# An antibody Fv against an HMA domain-containing protein

Let's begin with the surface the binder covers. Our target is an HMA domain-containing protein, and the antibody lies across two of its helices and their adjoining loops, a face rich in acidic side chains with small hydrophobic patches among them. Every structure and binding effect we discuss comes from computation, not from measurement.

Here is the target: MVLSESAPARGNEPPEAPMSSTVTYSVSGMSCGHCEKSVSAEVAELPGVTEVAADAKAGTVTISSQAPLDDDQLRAAVDEAGYELVGRSA

And here is the starting design: VH: EVQLVESGGGLVQPGGSLRLSCAASGFDIYRKRIHWVRQAPGKGLEWVAYIRPVFGTTDYADSVKGRFTISADTSKNTAYLQMNSLRAEDTAVYYCSRLRKYESPGSDGDYWGQGTLVTVSS VL: DIQMTQSPSSLSASVGDRVTITCRASQADDLEVAWYQQKPGKAPKLLIYANDNLESGVPSRFSGSGSGTDFTLTISSLQPEDFATYYCQSYDTGPTFGQGTKVEIK

Co-folded model of the target and the binder:
């Protein structure tokens, strides 16, 4: 009597750390058309950022990145643009 | 009050090295771009390099790439310019500065040190 | 890299004259330009940032204008303390200074 096991599932590379993230943040002080440009420019310089969408009407910035963002780096980018990071939005 | 103070200038022979320091007070350099700008005697302003310590990013003018290295020690609130393979054309007053870029209400002011003289001569 | 070309390289003027200095960028790339004043032996002093914004404490006789590749600093009525060298500066991709314009007393 012979029993056979199913072949093991594939997946023999080590798992990568979670690589991509899209998060929306609240930014206070954005009230003009220039602020979307300045916030987007400074945030785009963060290491690992792939897309930036600033929305002055909503007071938000949505950021796609290769890994979760460092809070100090994000705050520094928003501060350099002349605004204040409040926190994550919903 | 914000202050920037350069030091480390002096007389050096061609091919030699110097390290300049930019000691900051009144703000934390970690979050700011710190620039070096130089001015040869009787000449205009030339941007040299910047560092943004929080991102670990640097950039250099083509005239100094491969010879100069900008760095920062945030625990001492000080930026440095290591200048190697010095040439006569590197003779200048070297300023460190924090440049104002944006019109936004929270944007930084513009600040310059008094400069430090580097003379590269045989 | 963007090159900034100032014109003229020097000028002579009298107290009370209107003075205009121009700066041309090598590329039209949504630039914002600063203007600096420098007196001998001193660090540069910011006058105008982001094309047309007057820095705090700078007299209102100074103004900036321009867009695209062409930018202008105007001194509406030259004063004795305005005899100096003026630099434009682009801040896009990396700071780049013009070669300077020396304003001398006539």
């Amino acid at each position: 009597m012979v029993l056979s096991e199913s072949a093991p599932a594939r997946g023999n590379e080590p798992p990568e750390a979670p690589m991509s993230s899209t998060v929306t943040y609240s930014v206070s002080g954005m009230s003009c058309g220039h602020c979307e440009k300045s916030v987007s420019a400074e945030v785009a310089e963060l290491p690992g950022v792939t897309e930036v969408a600033a929305d002055a009407k909503a007071g938000t910035v949505t950021i796609s990145s290769q890994a979760p963002l460092d809070d100090d780096q994000l705050r520094a980018a928003v501060d350099e643009a002349g605004y204040e990071l409040v926190g994550r939005s919903a | 009050e914000v202050q920037l103070v350069e030091s480390g200038g002096g007389l050096v022979q061609p091919g030699g090295s110097l390290r300049l320091s930019c000691a900051a007070s009144g703000f934390d350099i970690y979050r700011k771009r710190i620039h070096w700008v130089r001015q040869a005697p009787g000449k205009g302003l030339e941007w040299v390099a910047y560092i943004r310590p929080v991102f670990g990013t640097t950039d250099y003018a083509d005239s100094v790439k491969g010879r100069f290295t900008i760095s920062a020690d945030t625990s001492k609130n000080t930026a440095y310019l290591q200048m190697n393979s010095l040439r006569a054309e590197d003779t200048a007053v070297y300023y460190c500065s924090r440049l104002r870029k944006y019109e936004s209400p929270g944007s930084d002011g513009d600040y310059w040190g008094q400069g430090t003289l580097v003379t590269v001569s045989s | 890299d963007i090159q900034m070309t100032q014109s003229p390289s020097s000028l002579s003027a009298s107290v009370g004259d209107r003075v205009t200095i121009t700066c041309r960028a090598s590329q039209a790339d949504d630039l914002e330009v600063a203007w600096y004043q420098q007196k001998p032996g001193k660090a540069p002093k910011l006058l105008i940032y982001a094309n047309d914004n007057l820095e705090s404490g700078v007299p209102s006789r100074f103004s900036g204008s321009g867009s695209g590749t062409d930018f202008t600093l105007t001194i509406s009525s030259l004063q004795p303390e305005d005899f100096a060298t003026y630099y434009c500066q682009s801040y896009d991709t990396g700071p780049t200074f013009g070669q300077g314009t020396k304003v001398e007393i006539k």

Binder residues carry HC for heavy chain or LC for light chain, numbered sequentially along each; residues without a prefix are the target's. Each trial is compared with the parent, the best design so far.

## The acidic cluster and its neighbours

Trial 1 is HC R52H + HC F55N, both in CDR-H2. The arginine forms salt bridges with E42 and E45 and rests on E80, while the phenylalanine covers E45, L46, P47, Q73 and A77. Predicted binding is weaker. Histidine only grazes A76 and E80, and asparagine keeps just Q73, so lost charge pairing and lost hydrophobic cover could both contribute.

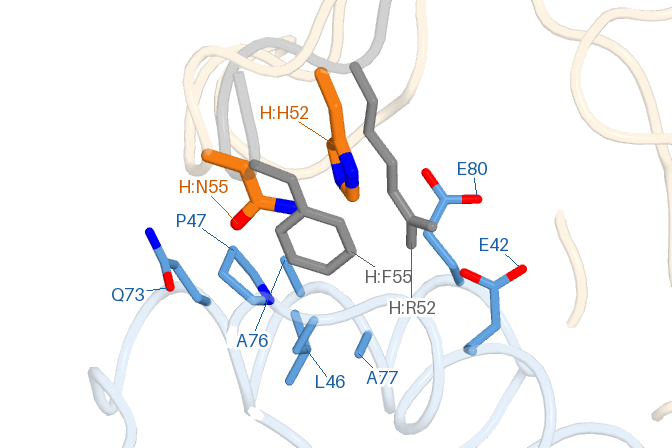
HC R52H + HC F55N near E42, L46, P47, Q73 and E80, with old side chains gray, new ones orange and target residues blue. These views use one predicted model apiece and draw its polar contacts as dashes; the text follows the consensus of the predictions, so the two can differ.

Trial 2 combines HC R33Y + HC R52Y. HC R33, in CDR-H1, pairs with E42, E45 and E80, sharing the first two with HC R52. Here the predicted effect is strongly negative. No reliable pose emerges, but removing both positive charges from this cluster is a plausible cause.

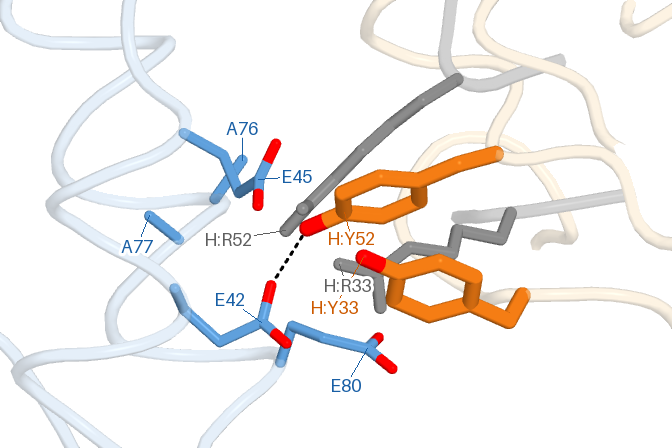
HC R33Y + HC R52Y beside E42, E45 and E80.

With HC R33N + HC F55M, trial 3 replaces that same CDR-H1 arginine and the ring lying over L46 and P47. The design is inferior by the score. Its placement is too uncertain for us to read contacts or separate the replacements.

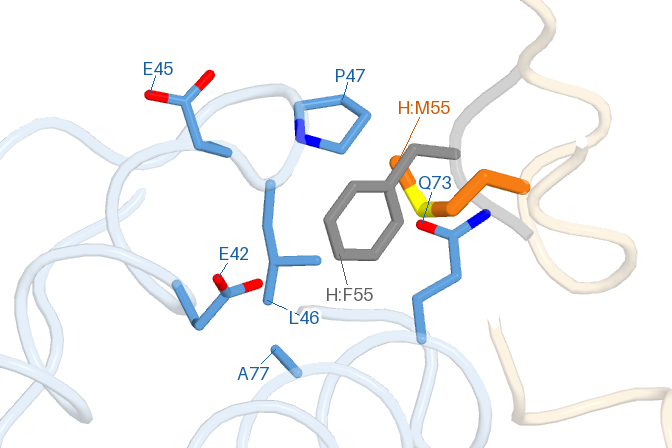
HC F55M beside L46, P47, Q73 and A77.

## The aromatic contacts and surrounding loops

Trial 4 pairs HC F55L + HC Y102G. Alongside the phenylalanine's patch, we are changing a CDR-H3 tyrosine that lies against S38, E42, E80 and A81 and hydrogen-bonds to E42. Predicted binding weakens. Leucine retains L46 and Q73, glycine merely brushes A81 and Y83, and HC V54 loses its backbone hydrogen bond to Q73. The smaller residues probably bury less surface.

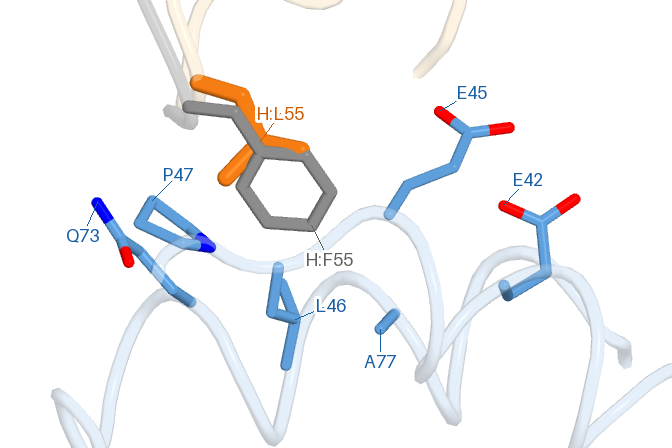
HC F55L beside L46, P47, Q73 and A77.

In trial 5, HC R33Y + HC Y102F alters two partners of E42, one a salt bridge and the other a hydrogen bond. The result is far inferior by the score, with no dependable pose. Phenylalanine lacks the hydroxyl for that bond, though we cannot assign the loss to it.

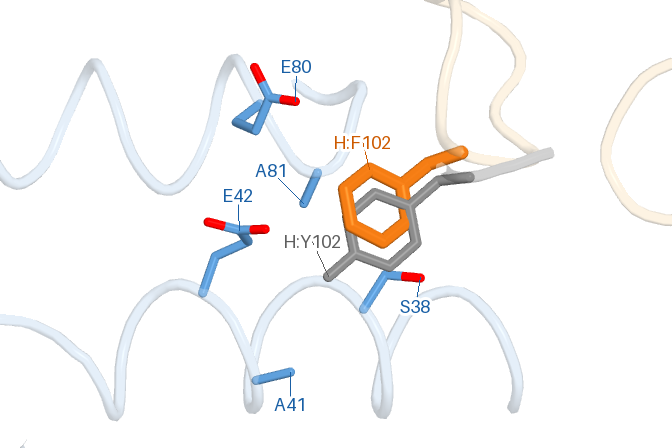
HC Y102F near S38, E42, E80 and A81.

Trial 6 makes HC F55S + HC S104I. The ring spans the L46 patch; the original CDR-H3 serine hydrogen-bonds to the backbone of A81 and touches G82 and Y83. We get a negative predicted effect. HC S55 reaches only Q73, HC I104 only G82, and HC V54 again loses its bond to Q73. Reduced cover of the patch is one likely contributor.

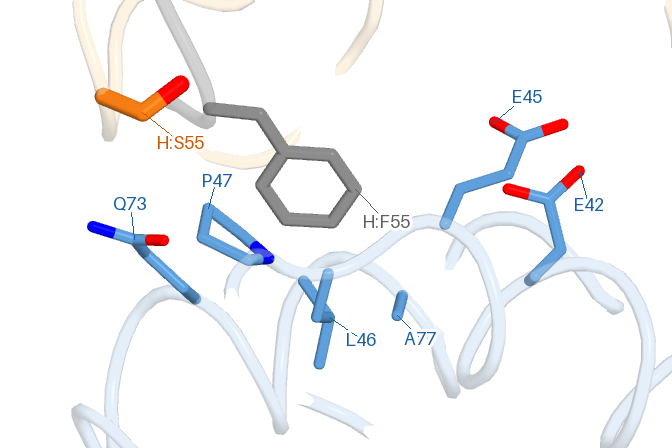
HC F55S beside L46, P47, Q73 and A77.

For trial 7, take HC R33Y + HC G106S. The arginine bridges three glutamates, and the glycine makes a backbone-to-backbone hydrogen bond with G82. Predicted binding comes out weaker. Tyrosine hydrogen-bonds to E42 and leans on E80, but serine hardly meets G82, and HC R52 lets go of E45. Perhaps this turn needs glycine's flexibility, although the replacement is not isolated.

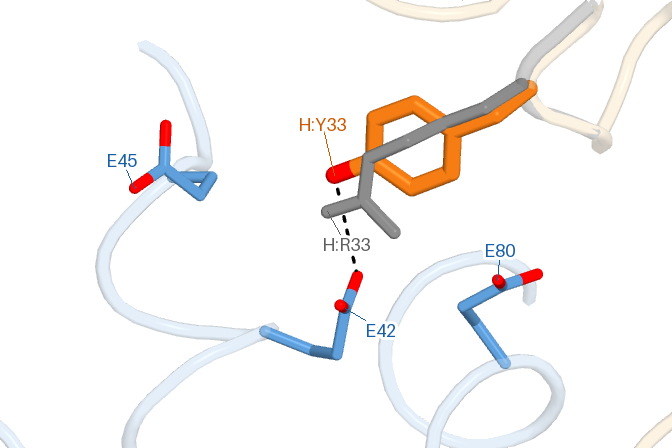
HC R33Y among E42, E45 and E80.

Trial 8 stays within CDR-H1: HC Y30K + HC R33H. The tyrosine only skims D72, whereas the arginine engages the glutamate cluster. Predicted binding is much weaker. Without a trustworthy pose, contacts cannot tell us why.

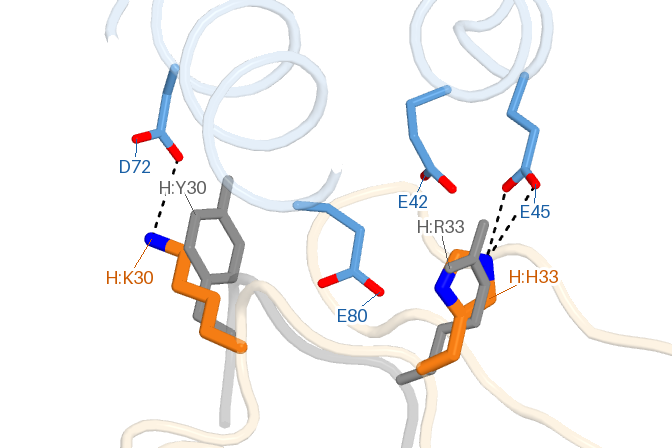
HC Y30K + HC R33H near E42, E45, D72 and E80.

Trial 9 brings HC Y102T + HC P105G, replacing the ring between S38 and A81 and a proline lightly touching G82 and Y83. The predicted effect is negative. Threonine scarcely reaches E80 and A81, and glycine makes no lasting contact. Less packing and a looser loop may both matter.

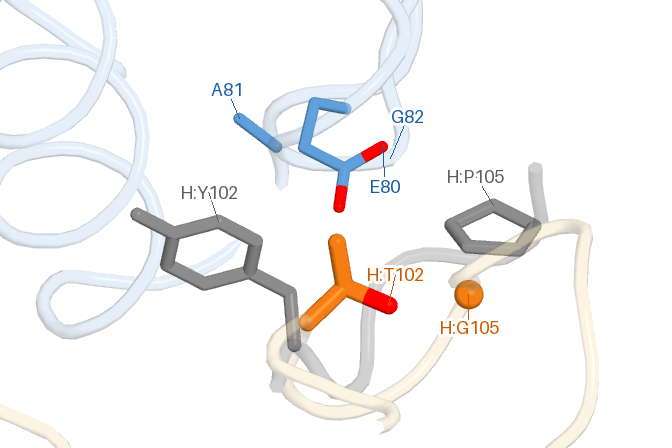
HC Y102T + HC P105G near E80, A81 and G82, with the old binder laid onto the new pose.

## The rim and CDR-H3

Trial 10 involves both chains, with HC Y30R + LC D30S. The tyrosine sits at the edge of D72, and the CDR-L1 aspartate forms a salt bridge with K37. This pair is inferior by the score. Arginine only grazes D72 and A76, serine has no steady partner, and HC R31 loses its bridge to D72. New backbone hydrogen bonds to D79 and E80 apparently do not compensate.

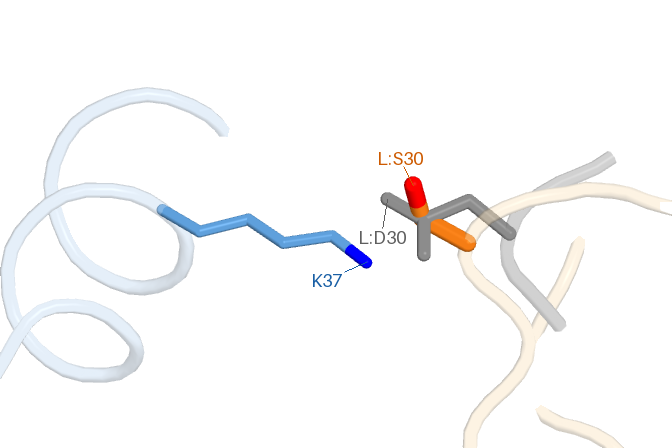
LC D30S beside K37.

In trial 11 we have HC K101R + HC S104G. The lysine pairs with E42, and the serine bonds to the A81 backbone beside G82 and Y83. Predicted binding is stronger, and this design becomes the parent. Yet arginine only brushes E42, and glycine makes just glancing contact with A81, G82 and Y83. The contacts don't explain the gain; glycine might ease the loop's conformation.

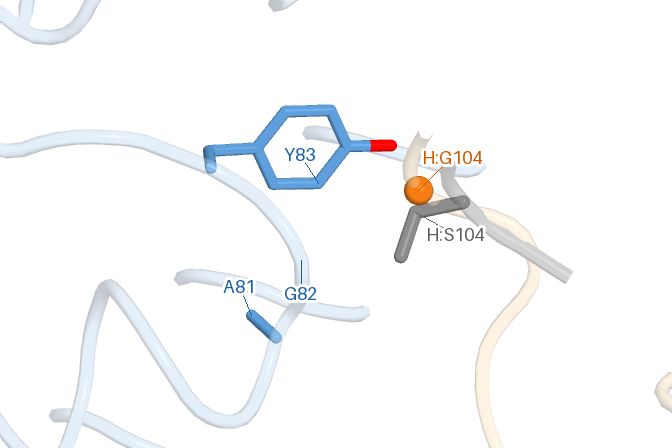
HC S104G beside A81, G82 and Y83.

On that parent, trial 12 makes HC Y102G + HC E103Y. The original tyrosine packs and hydrogen-bonds at E42, while the glutamate hydrogen-bonds to H34. The effect is predicted to be negative. Glycine keeps only faint contacts. The new tyrosine lies on H34 and S38 and bonds to A81 through its backbone, and HC R101 bridges to E42, but a ring one position along seems a poor substitute.

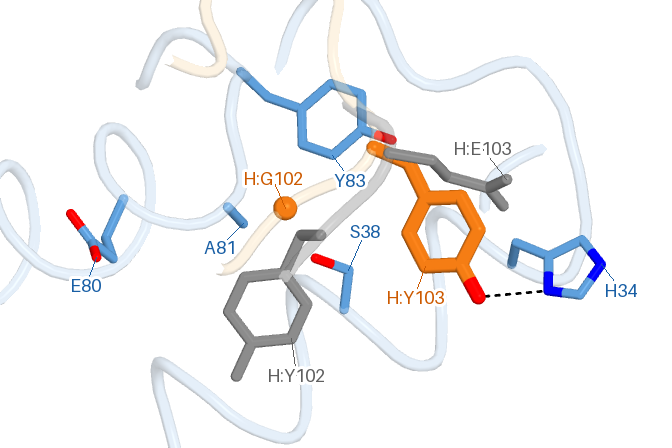
HC Y102G + HC E103Y near H34, S38, E80 and A81, with the old binder laid onto the new pose.

Trial 13 combines HC R33Y + HC Y102G, replacing two residues that both contact E42 and E80. Predicted binding is far weaker, and the pose is unresolved. Disturbing two neighbouring supports at once may be the reason.

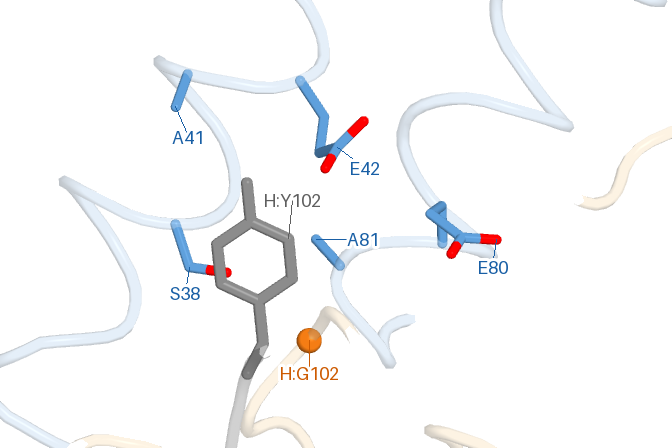
HC Y102G near S38, E42, E80 and A81.

Trial 14 is HC Y102G + LC V33L: the same well-packed tyrosine, plus a valine with no regular target contact. The design is inferior to the parent by the score. Glycine makes a backbone hydrogen bond with E80, and HC R101 bridges to E42 and E45. Since leucine also stays clear of the target, the missing ring is the likelier cause.

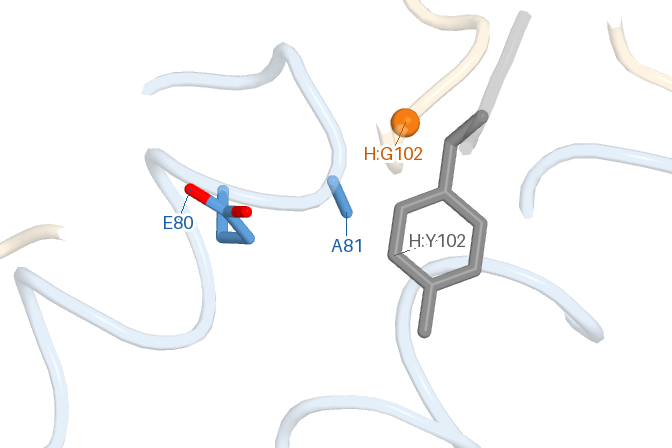
HC Y102G beside E80 and A81, with the old binder laid onto the new pose.

## CDR-H1 across the helices

Trial 15 makes HC R31L + HC R33Y. In this parent, HC R31 pairs with D72 and rests on A76, but also lies near the like-charged R75; HC R33 bridges E42, E45 and E80. The predicted effect is positive, and both replacements are kept. Leucine just grazes A76. Tyrosine hydrogen-bonds to E42 and packs against E42 and E80, while HC R52 trades its E45 bridge for one to E80. Relief of repulsion from R75 may help. Every other design with HC R33Y lost ground, so its value probably depends on its companions.

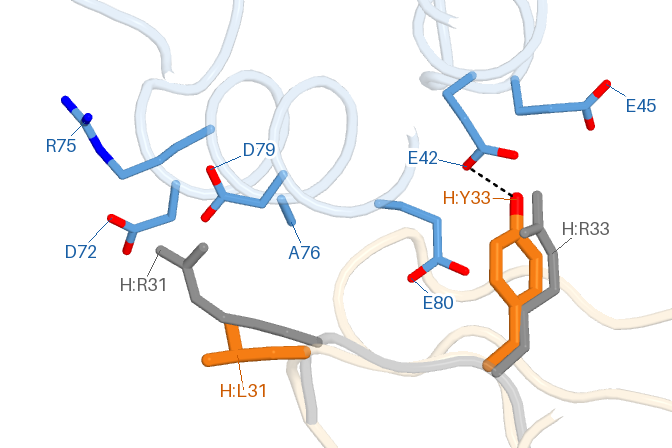
HC R31L + HC R33Y near E42, E45, D72, R75, A76 and E80.

## What this target wants

The best design overall carries HC R31L + HC R33Y + HC K101R + HC S104G. Its predicted binding is much stronger than the starting design's, with moderate confidence in the modelled interface.

Its sequence is: VH: EVQLVESGGGLVQPGGSLRLSCAASGFDIYLKYIHWVRQAPGKGLEWVAYIRPVFGTTDYADSVKGRFTISADTSKNTAYLQMNSLRAEDTAVYYCSRLRRYEGPGSDGDYWGQGTLVTVSS VL: DIQMTQSPSSLSASVGDRVTITCRASQADDLEVAWYQQKPGKAPKLLIYANDNLESGVPSRFSGSGSGTDFTLTISSLQPEDFATYYCQSYDTGPTFGQGTKVEIK

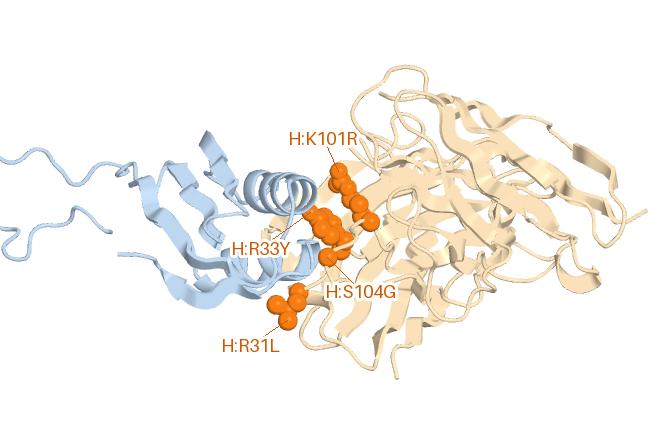
The whole final complex, target pale blue and binder pale orange, with side chains that differ from the start as orange spheres.

Because replacements always came in pairs, single-position lessons remain inferences. At E42 and E80, the predictions favor a mix of charge and aromatic packing: arginine at HC 52, tyrosine at HC 102 and, in the final setting, tyrosine at HC 33. They favor a broad hydrophobic ring at HC 55 over L46, P47 and A77, with HC V54 beside it on Q73 and A76.

Along G82 and Y83, the favored loop has glycines at HC 104 and HC 106 around HC P105. At the rim, HC E103 hydrogen-bonds to H34, and the acidic LC D30 and LC E32 pair with K37.

The predictions argue against shrinking the rings at HC 55 or HC 102, replacing HC R33 together with HC R52 or HC Y102, and, more tentatively, putting positive charge near R75. Acidic as this surface is, extra salt bridges do not by themselves mean stronger predicted binding.